# Fitting a helical minibinder to a Schistosoma UPF0506 protein

The target, a UPF0506 domain-containing protein from Schistosoma: MINRSCFLILLTLTWYWKLDAFTGRCKPEGENCTKTIFSPCCANSTCQLHGLFKGVCVKCLPEKHLCLSSSECCTKLCSWFRCIMTN

The starting minibinder, 91 residues long: PDMIEMLEELAEQAREEPEETASMMLMFMPKMIREKKRFEERMRRERSREERERMERMFRRIVRIFERIARLAGSGPMRARVAAFRAFIMA

Computed backbone of the complex, before any changes:
């Protein structure tokens, strides 16, 4: 019924839904985070990692910091897991 | 690269923090899939053998890390998820 490509997409979507349901309490800016479902940042902020399972919620990620999407970066550009500048 | 080093450190924590390790790996998977798609699209237009080989080595390294995490921290379903990820990345 569901092909393998749909399965992967469904797992990703289920993961995002579980994140919302699991964490009832997001972390505000300035609080500790892990970039996992167990310690997510509230909307409008993202987890800036400075170690394994160690981070702080910030409004946006500075240049050269690890990112998973462009929206996380202050520059709005995420290339190969790093926030980059536009020229 | 810092990201590969972080993933290697993540794999070292798989036995002690299995749920947190698996969660972080699953957060990285969608981004890896997006980067693979973008890479393949770019390579259809700009055929650089050196860049392709460099990127393929990086993708293989990441897959091996995820397989190690799944072996150490995961269950049967987790290992199946990583196998599907490998199939997509290495296709």
């Amino acid at each position: 019924m569901i092909n393998r490509s749909c399965f992967l997409i469904l797992l990703t979507l289920t993961w995002y839904w579980k994140l919302d349901a699991f964490t009832g309490r997001c972390k505000p800016e300035g609080e500790n985070c892990t970039k996992t479902i167990f310690s997510p940042c509230c909307a409008n902020s993202t987890c800036q990692l400075h170690g394994l399972f160690k981070g702080v919620c910030v409004k946006c990620l500075p240049e050269k910091h690890l990112c998973l999407s462009s929206s996380e970066c202050c520059t709005k550009l995420c290339s190969w897991f790093r926030c980059i500048m536009t020229n | 690269p810092d990201m590969i080093e972080m993933l290697e450190e993540l794999a070292e924590q798989a036995r002690e923090e299995p749920e947190e390790t698996a969660s972080m790996m699953l957060m990285f998977m969608p981004k890896m899939i997006r980067e693979k798609k973008r890479f393949e699209e770019r390579m259809r237009r700009e055929r650089s053998r050196e860049e392709r080989e460099r990127m393929e080595r990086m993708f293989r390294r990441i897959v091996r890390i995820f397989e190690r995490i799944a072996r150490l921290a995961g269950s049967g379903p987790m290992r199946a998820r990583v196998a599907a990820f490998r199939a997509f990345i290495m296709a």

The site consisted mostly of target loops. Binder helix 1 lay against the target's Leu52 and Phe53, helix 2 ran from the target's Thr36–Phe38 loop to its Leu66, Leu68 and Phe81, and helix 3 met its Trp80. Every structure and binding outcome here came from prediction, not measurement.

## The edges near target Leu68 and Leu52

The first trial combined R34K and A84L. Binder Arg34 hydrogen-bonded to the target's Leu68 backbone, while binder Ala84 had no steady contact. With these mutations, the binder's predicted hold was about unchanged, and the parent sequence stayed. Neither new residue engaged the target, suggesting that the hydrogen bond was dispensable.

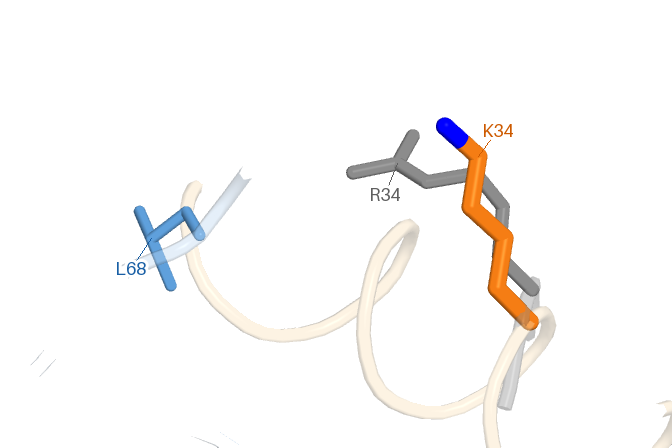
R34K near target Leu68, with the old side chain gray, the new one orange and the target blue. The close-ups each come from a single predicted structure, whose polar contacts are dashed; the description keeps to bonds found in a majority of the models.

E9A and R42V replaced a glutamate that grazed target Leu52 and an arginine without a steady partner. Should they be adopted, the model suggested, the target would be held about equally tightly, so neither was kept. Binder Ala9 still only brushed that leucine, and Val42 found no partner.

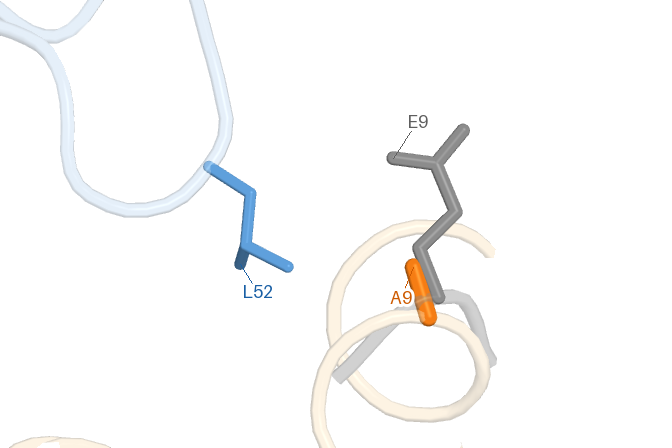
E9A beside target Leu52.

Next came M6F and E17H, where the methionine had skimmed target Leu49 and Leu52, and the glutamate target Phe53. In the binding prediction, the pair helped, and both entered the parent sequence. Binder Phe6 packed against target Leu49, Leu52 and Leu66, binder His17 met target Phe53, and binder Glu9 settled onto target Leu52. The rings probably covered this hydrophobic surface better, though their contributions were not separated.

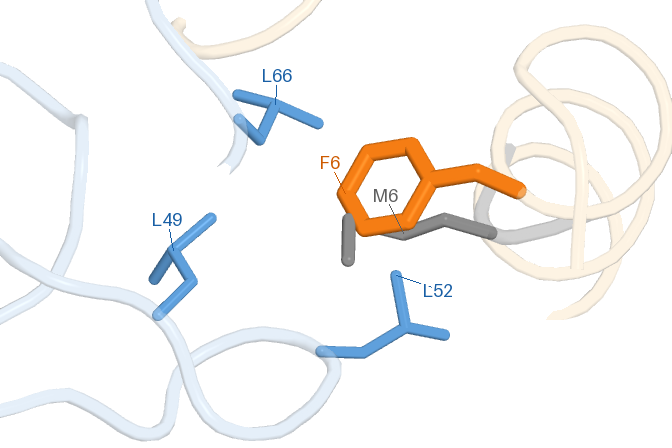
M6F among target Leu49, Leu52 and Leu66.

## Target Trp80 and the face under helix 2

M58K and F59R changed two helix 3 residues resting on target Trp80. With them, the computed hold loosened greatly, and they were dropped. No reliable bound arrangement emerged, plausibly because two positive charges made a poor substitute for nonpolar packing around the indole.

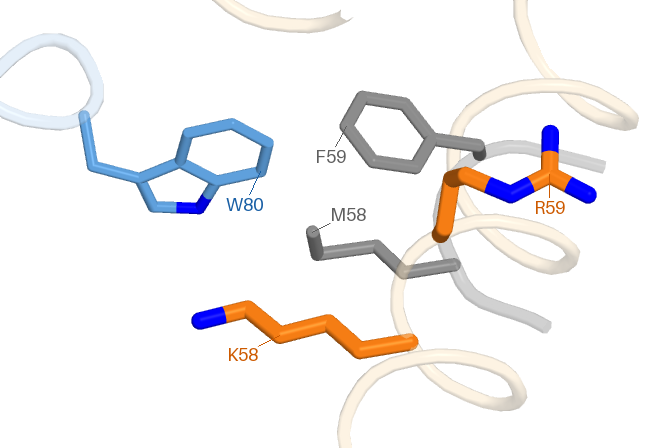
M58K and F59R by target Trp80, with the variant overlaid on the parent pose.

M3Y and M24E replaced one methionine touching target Phe81 and another touching target Lys35, Thr36 and Phe53. If adopted, they were predicted to leave the target held far more weakly, so the parent sequence stood. The binder could not be placed confidently. Burying a carboxylate at position 24 may have been costly, although the tyrosine could also have contributed.

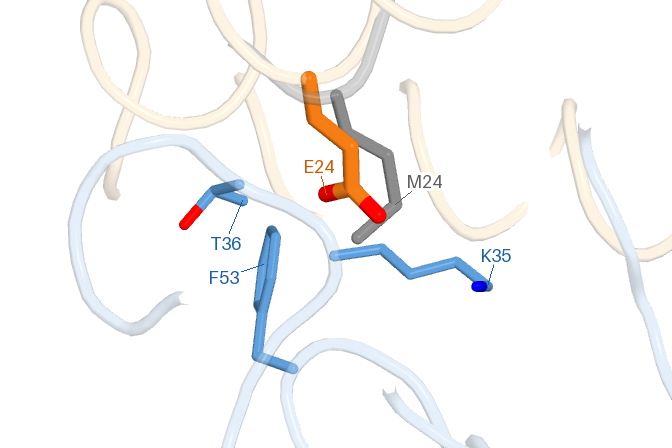
M24E overlaid on the parent pose, near target Lys35, Thr36 and Phe53.

F28L and R38Y altered a ring lying on target Leu66, Leu68 and Phe81 and an arginine just reaching target Cys78. Binding was modelled for the pair, which hurt it and was set aside. The pose became uncertain; perhaps leucine could not fill the space left by the ring.

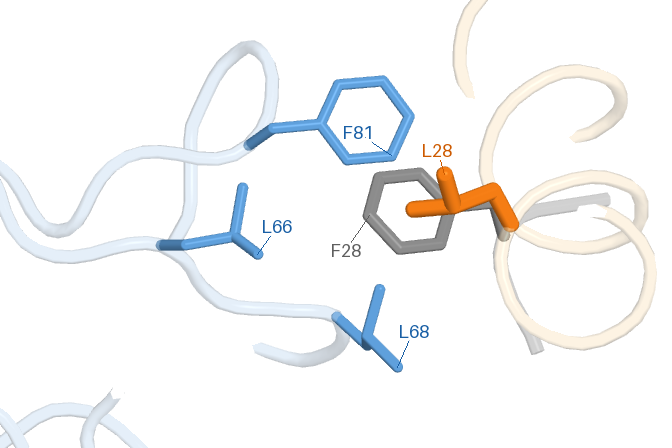
F28L facing target Leu66, Leu68 and Phe81.

M24Y and M32I exchanged the methionine on target Lys35, Thr36 and Phe53 and one on target Phe81. With these, the predicted hold tightened, and both were carried forward. Binder Tyr24 kept the old contacts, reached target Leu49 and Leu52, and hydrogen-bonded to the latter's backbone. Binder Ile32 stayed on target Phe81. The contacts pointed toward the tyrosine's ring and hydroxyl, without isolating their effect.

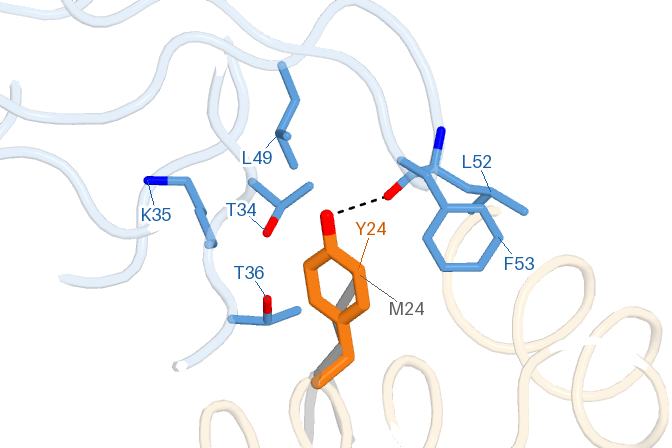
M24Y with target Lys35, Thr36, Leu49, Leu52 and Phe53.

D2S and F28Y changed an aspartate that grazed target Arg82 and the ring on target Leu66, Leu68 and Phe81. Were they adopted, the expected hold would be far weaker, so both were discarded. No dependable pose remained. A hydroxyl may have been hard to accommodate among those nonpolar side chains.

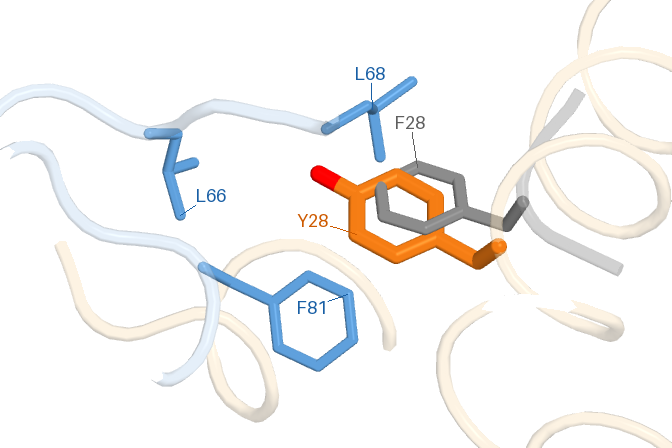
F28Y facing target Leu66, Leu68 and Phe81.

Y24E and M58H replaced the tyrosine bridging the target's Lys35 and Leu52 loops and a methionine on its Trp80. Evaluated computationally, the pair hurt binding badly and was rejected. The binder shifted: its Glu24 contacted target Thr36 and Ile37, bonding to the latter's backbone, while its His58 stayed on the tryptophan. Despite some new contacts, binder Phe6 and Leu10 left target Leu52, and binder His17 left target Phe53. The tyrosine had probably helped set the binder's orientation.

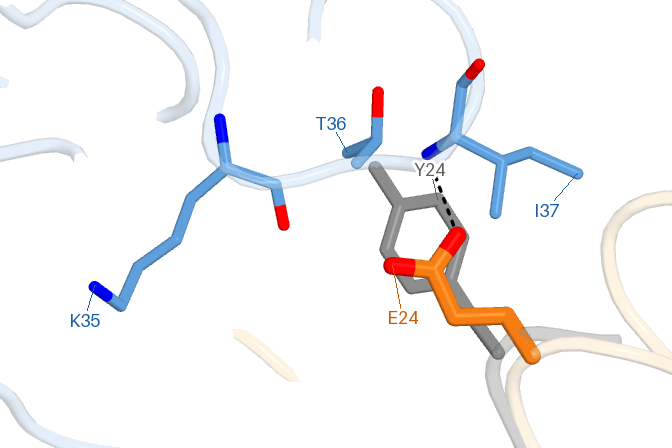
Y24E near target Lys35, Thr36 and Ile37, with the parent overlaid on the new pose.

## Helix 1 and the target's leucines and aromatics

F6H and E9I changed the ring on target Leu49 and Leu52 and the glutamate on that same Leu52. With them, the modelled hold loosened sharply, and the parent sequence was retained. The complex had no trustworthy geometry. Histidine, smaller and more polar, likely suited the leucines less well.

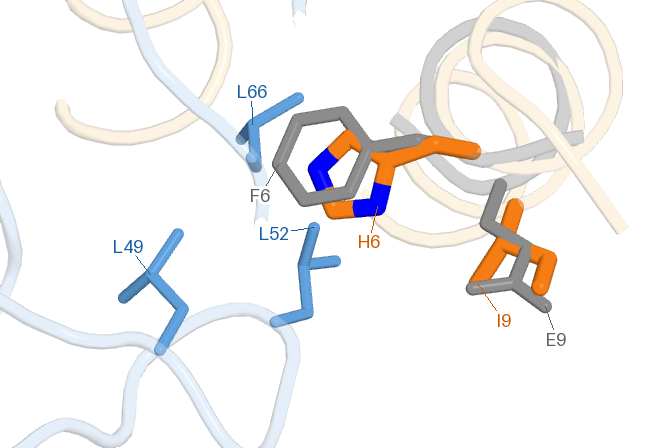
F6H and E9I beside target Leu49, Leu52 and Leu66.

M3K and Q13Y replaced the methionine on target Phe81 and a glutamine on target Leu52 and Phe53. Should they be adopted, the prediction was a much weaker hold, so neither was. Without a confident placement, either a charge against the phenylalanine or crowding by the tyrosine remained possible.

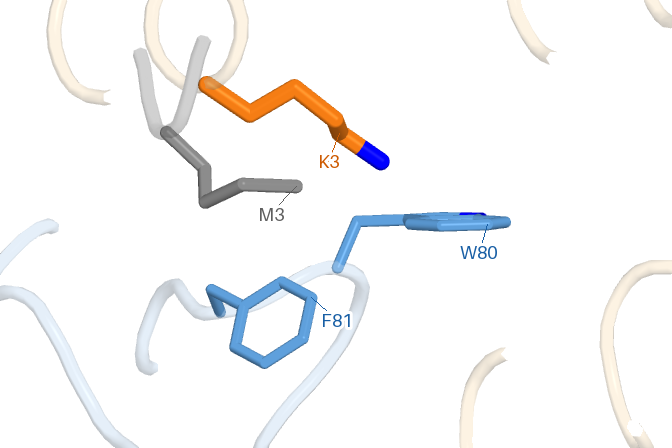
M3K overlaid on the parent pose, near target Trp80 and Phe81.

F6Y and F59L altered the rings contacting the target's Leu49–Leu52 patch and Trp80, respectively. When binding was computed, the pair hurt it severely and was dropped. Binder Tyr6 touched target Leu49, Leu52 and Leu66, and binder Leu59 still met the tryptophan, whose backbone gained a hydrogen bond from binder Glu35. Elsewhere, some packing on target Thr36, Phe38 and Phe53 disappeared, hinting that local shape changes disturbed the wider fit.

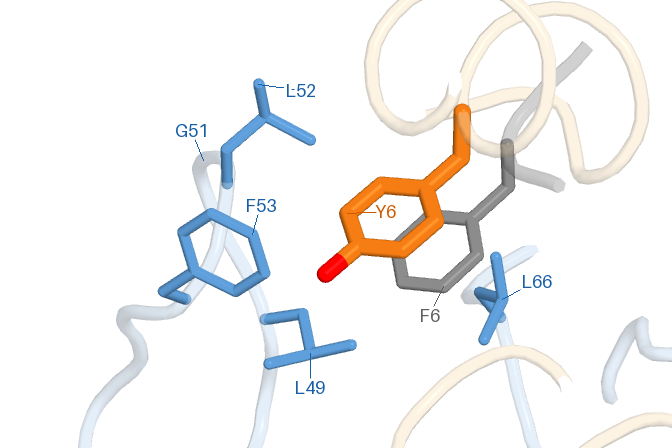
F6Y with target Leu49, Leu52, Phe53 and Leu66.

K31F and P77F replaced a lysine lying on target Leu68 and Phe81 and a proline with no lasting contact. With these, the predicted hold loosened, and neither was kept. Binder Phe31 retained the lysine's partners, and Phe77 found none. Binder Arg34 gained a bond to the target's Leu68 backbone, while binder Glu19 left target Phe38. These contacts did not clearly explain the loss.

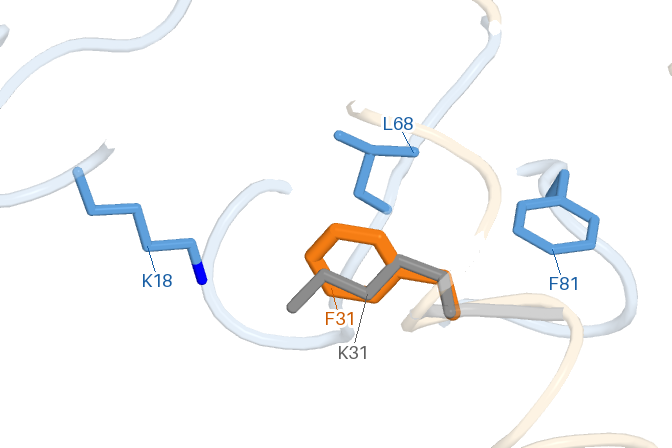
K31F by target Leu68 and Phe81, with the parent overlaid on the new pose.

F6Y, at the ring on target Leu49 and Leu52, was then paired with S75R, at a loop serine off the interface. If adopted, they were expected to leave the target held far more weakly, so the parent sequence stood. The binding mode was unresolved. A second large loss involving binder Tyr6 suggested that the patch disfavored its hydroxyl.

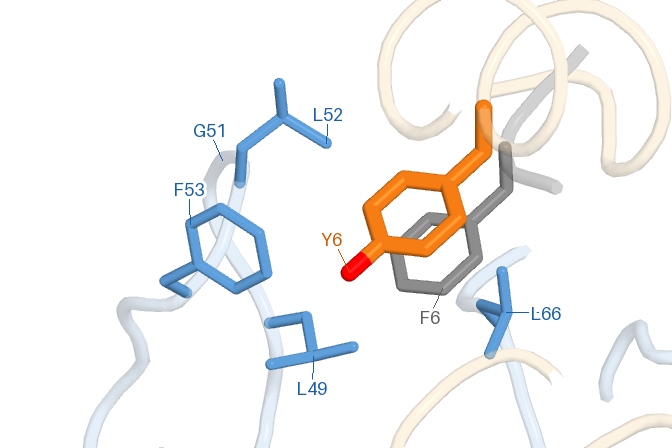
F6Y near target Leu49, Gly51, Leu52 and Leu66.

L10K and S75A changed a leucine against target Leu52 and Phe53 and the same serine. Binding was modelled for this pair, which hurt it greatly and was discarded. No convincing pose was found, most likely because a charge had entered a hydrophobic contact.

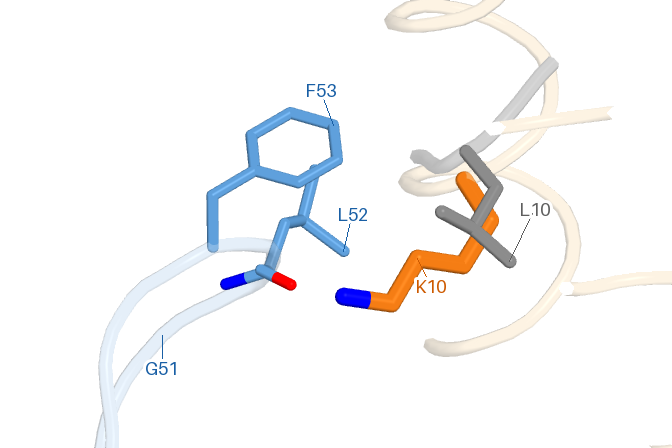
L10K overlaid on the parent pose, by target Gly51, Leu52 and Phe53.

## Polar positions along helix 2

E35I and S75L replaced a glutamate resting on target Trp80 and Phe81 and, again, the loop serine. With them, the computed hold loosened, and both were left out. Binder Ile35 kept both aromatic partners, and Leu75 had none. Binder Lys31 gained a bond to the target's Leu68 backbone, while binder Tyr24 lost its packing on target Lys35. The cause was unclear.

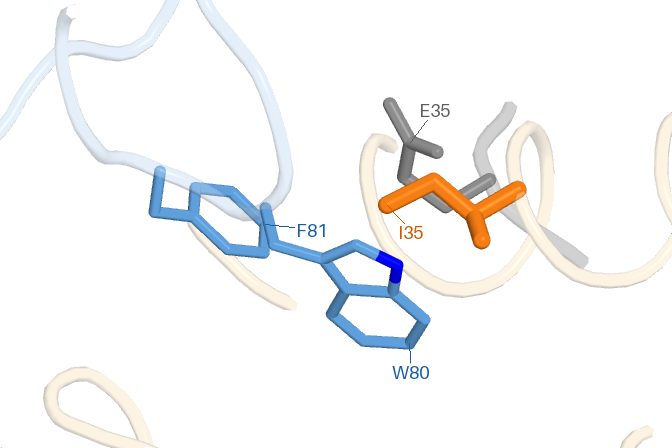
E35I beside target Trp80 and Phe81.

T21V and S23Q changed a threonine that brushed target Phe53 and a serine on target Thr36. Should they be adopted, the model indicated, the target would be held far more tightly, and they joined the parent sequence. Binder Gln23 packed on target Thr36 and Ile37 and hydrogen-bonded to the latter's backbone, whereas binder Val21 made no steady contact. Binder Glu20 gained packing and a hydrogen bond with target Thr34, and binder Pro1 reached target His50. In exchange, binder Leu10 and Tyr24 left target Phe53, and the tyrosine lost its bond to target Leu52. Glutamine's longer reach may have anchored the loop, though valine could have helped indirectly.

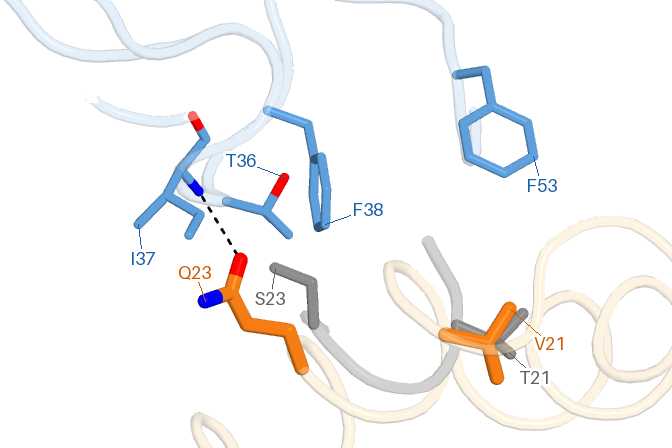
S23Q and T21V with target Thr36, Ile37, Phe38 and Phe53.

D2P and K31R replaced the aspartate grazing target Arg82 and the lysine that packed on target Leu68 and Phe81 and bonded to that leucine's backbone. In the binding prediction, the pair hurt, and it was not kept. Binder Pro2 packed on target Arg82, binder Arg31 preserved the lysine's interactions, and binder Phe28 reached target Leu66. However, binder Pro1 left target His50 and binder Tyr24 left target Leu52, possibly outweighing those gains.

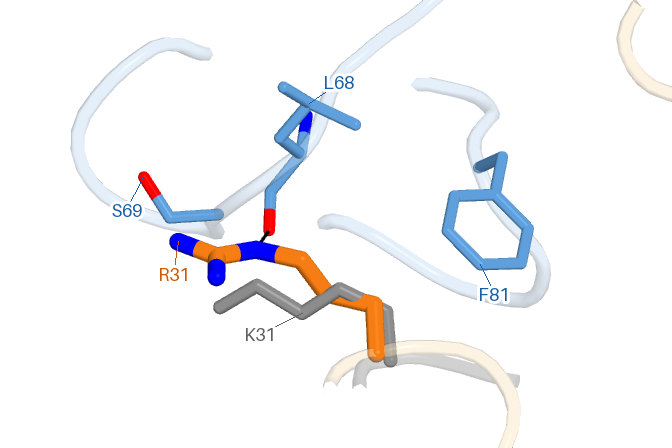
K31R near target Leu68, Ser69 and Phe81.

## The whole interface

The best design carried M6F, E17H, T21V, S23Q, M24Y and M32I. Its interface was confidently modelled, and its predicted binding was far better than at the start.

Its sequence: PDMIEFLEELAEQAREHPEEVAQYMLMFMPKIIREKKRFEERMRRERSREERERMERMFRRIVRIFERIARLAGSGPMRARVAAFRAFIMA

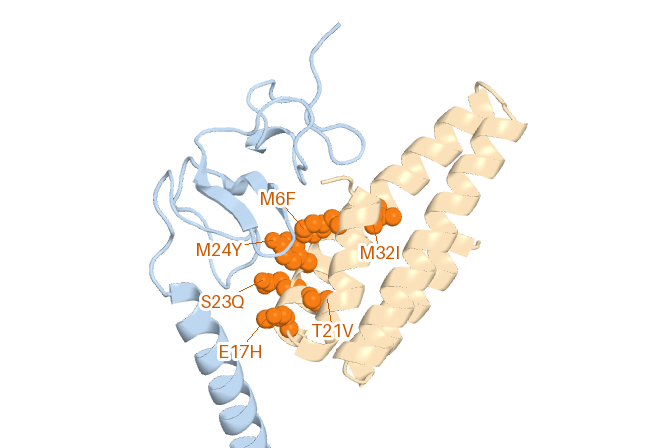
The final complex, with the target pale blue, the binder pale orange and side chains changed from the start as orange spheres.

The predictions favored nonpolar cover over the target's leucines and aromatics. Binder Phe6 and Leu10 served the patch around target Leu52; binder Met3, Phe28 and Ile32 surrounded target Phe81; and binder Met55, Met58 and Phe59 covered target Trp80. Binder His17 added a ring against target Phe53.

Along the target's Thr34–Phe38 loop, they favored side chains able to both pack and hydrogen-bond: binder Glu20, Gln23 and Tyr24, the last ending up bonded to the target's Lys35 backbone.

Because mutations came in pairs, single-position preferences remained inferences. On that basis, the predictions favored avoiding charge at binder positions 3, 10, 24, 58 and 59, keeping phenylalanine over smaller or more polar substitutes at 6, 28 and 59, and retaining binder Lys31 and Glu35, where extra hydrophobicity brought no predicted benefit.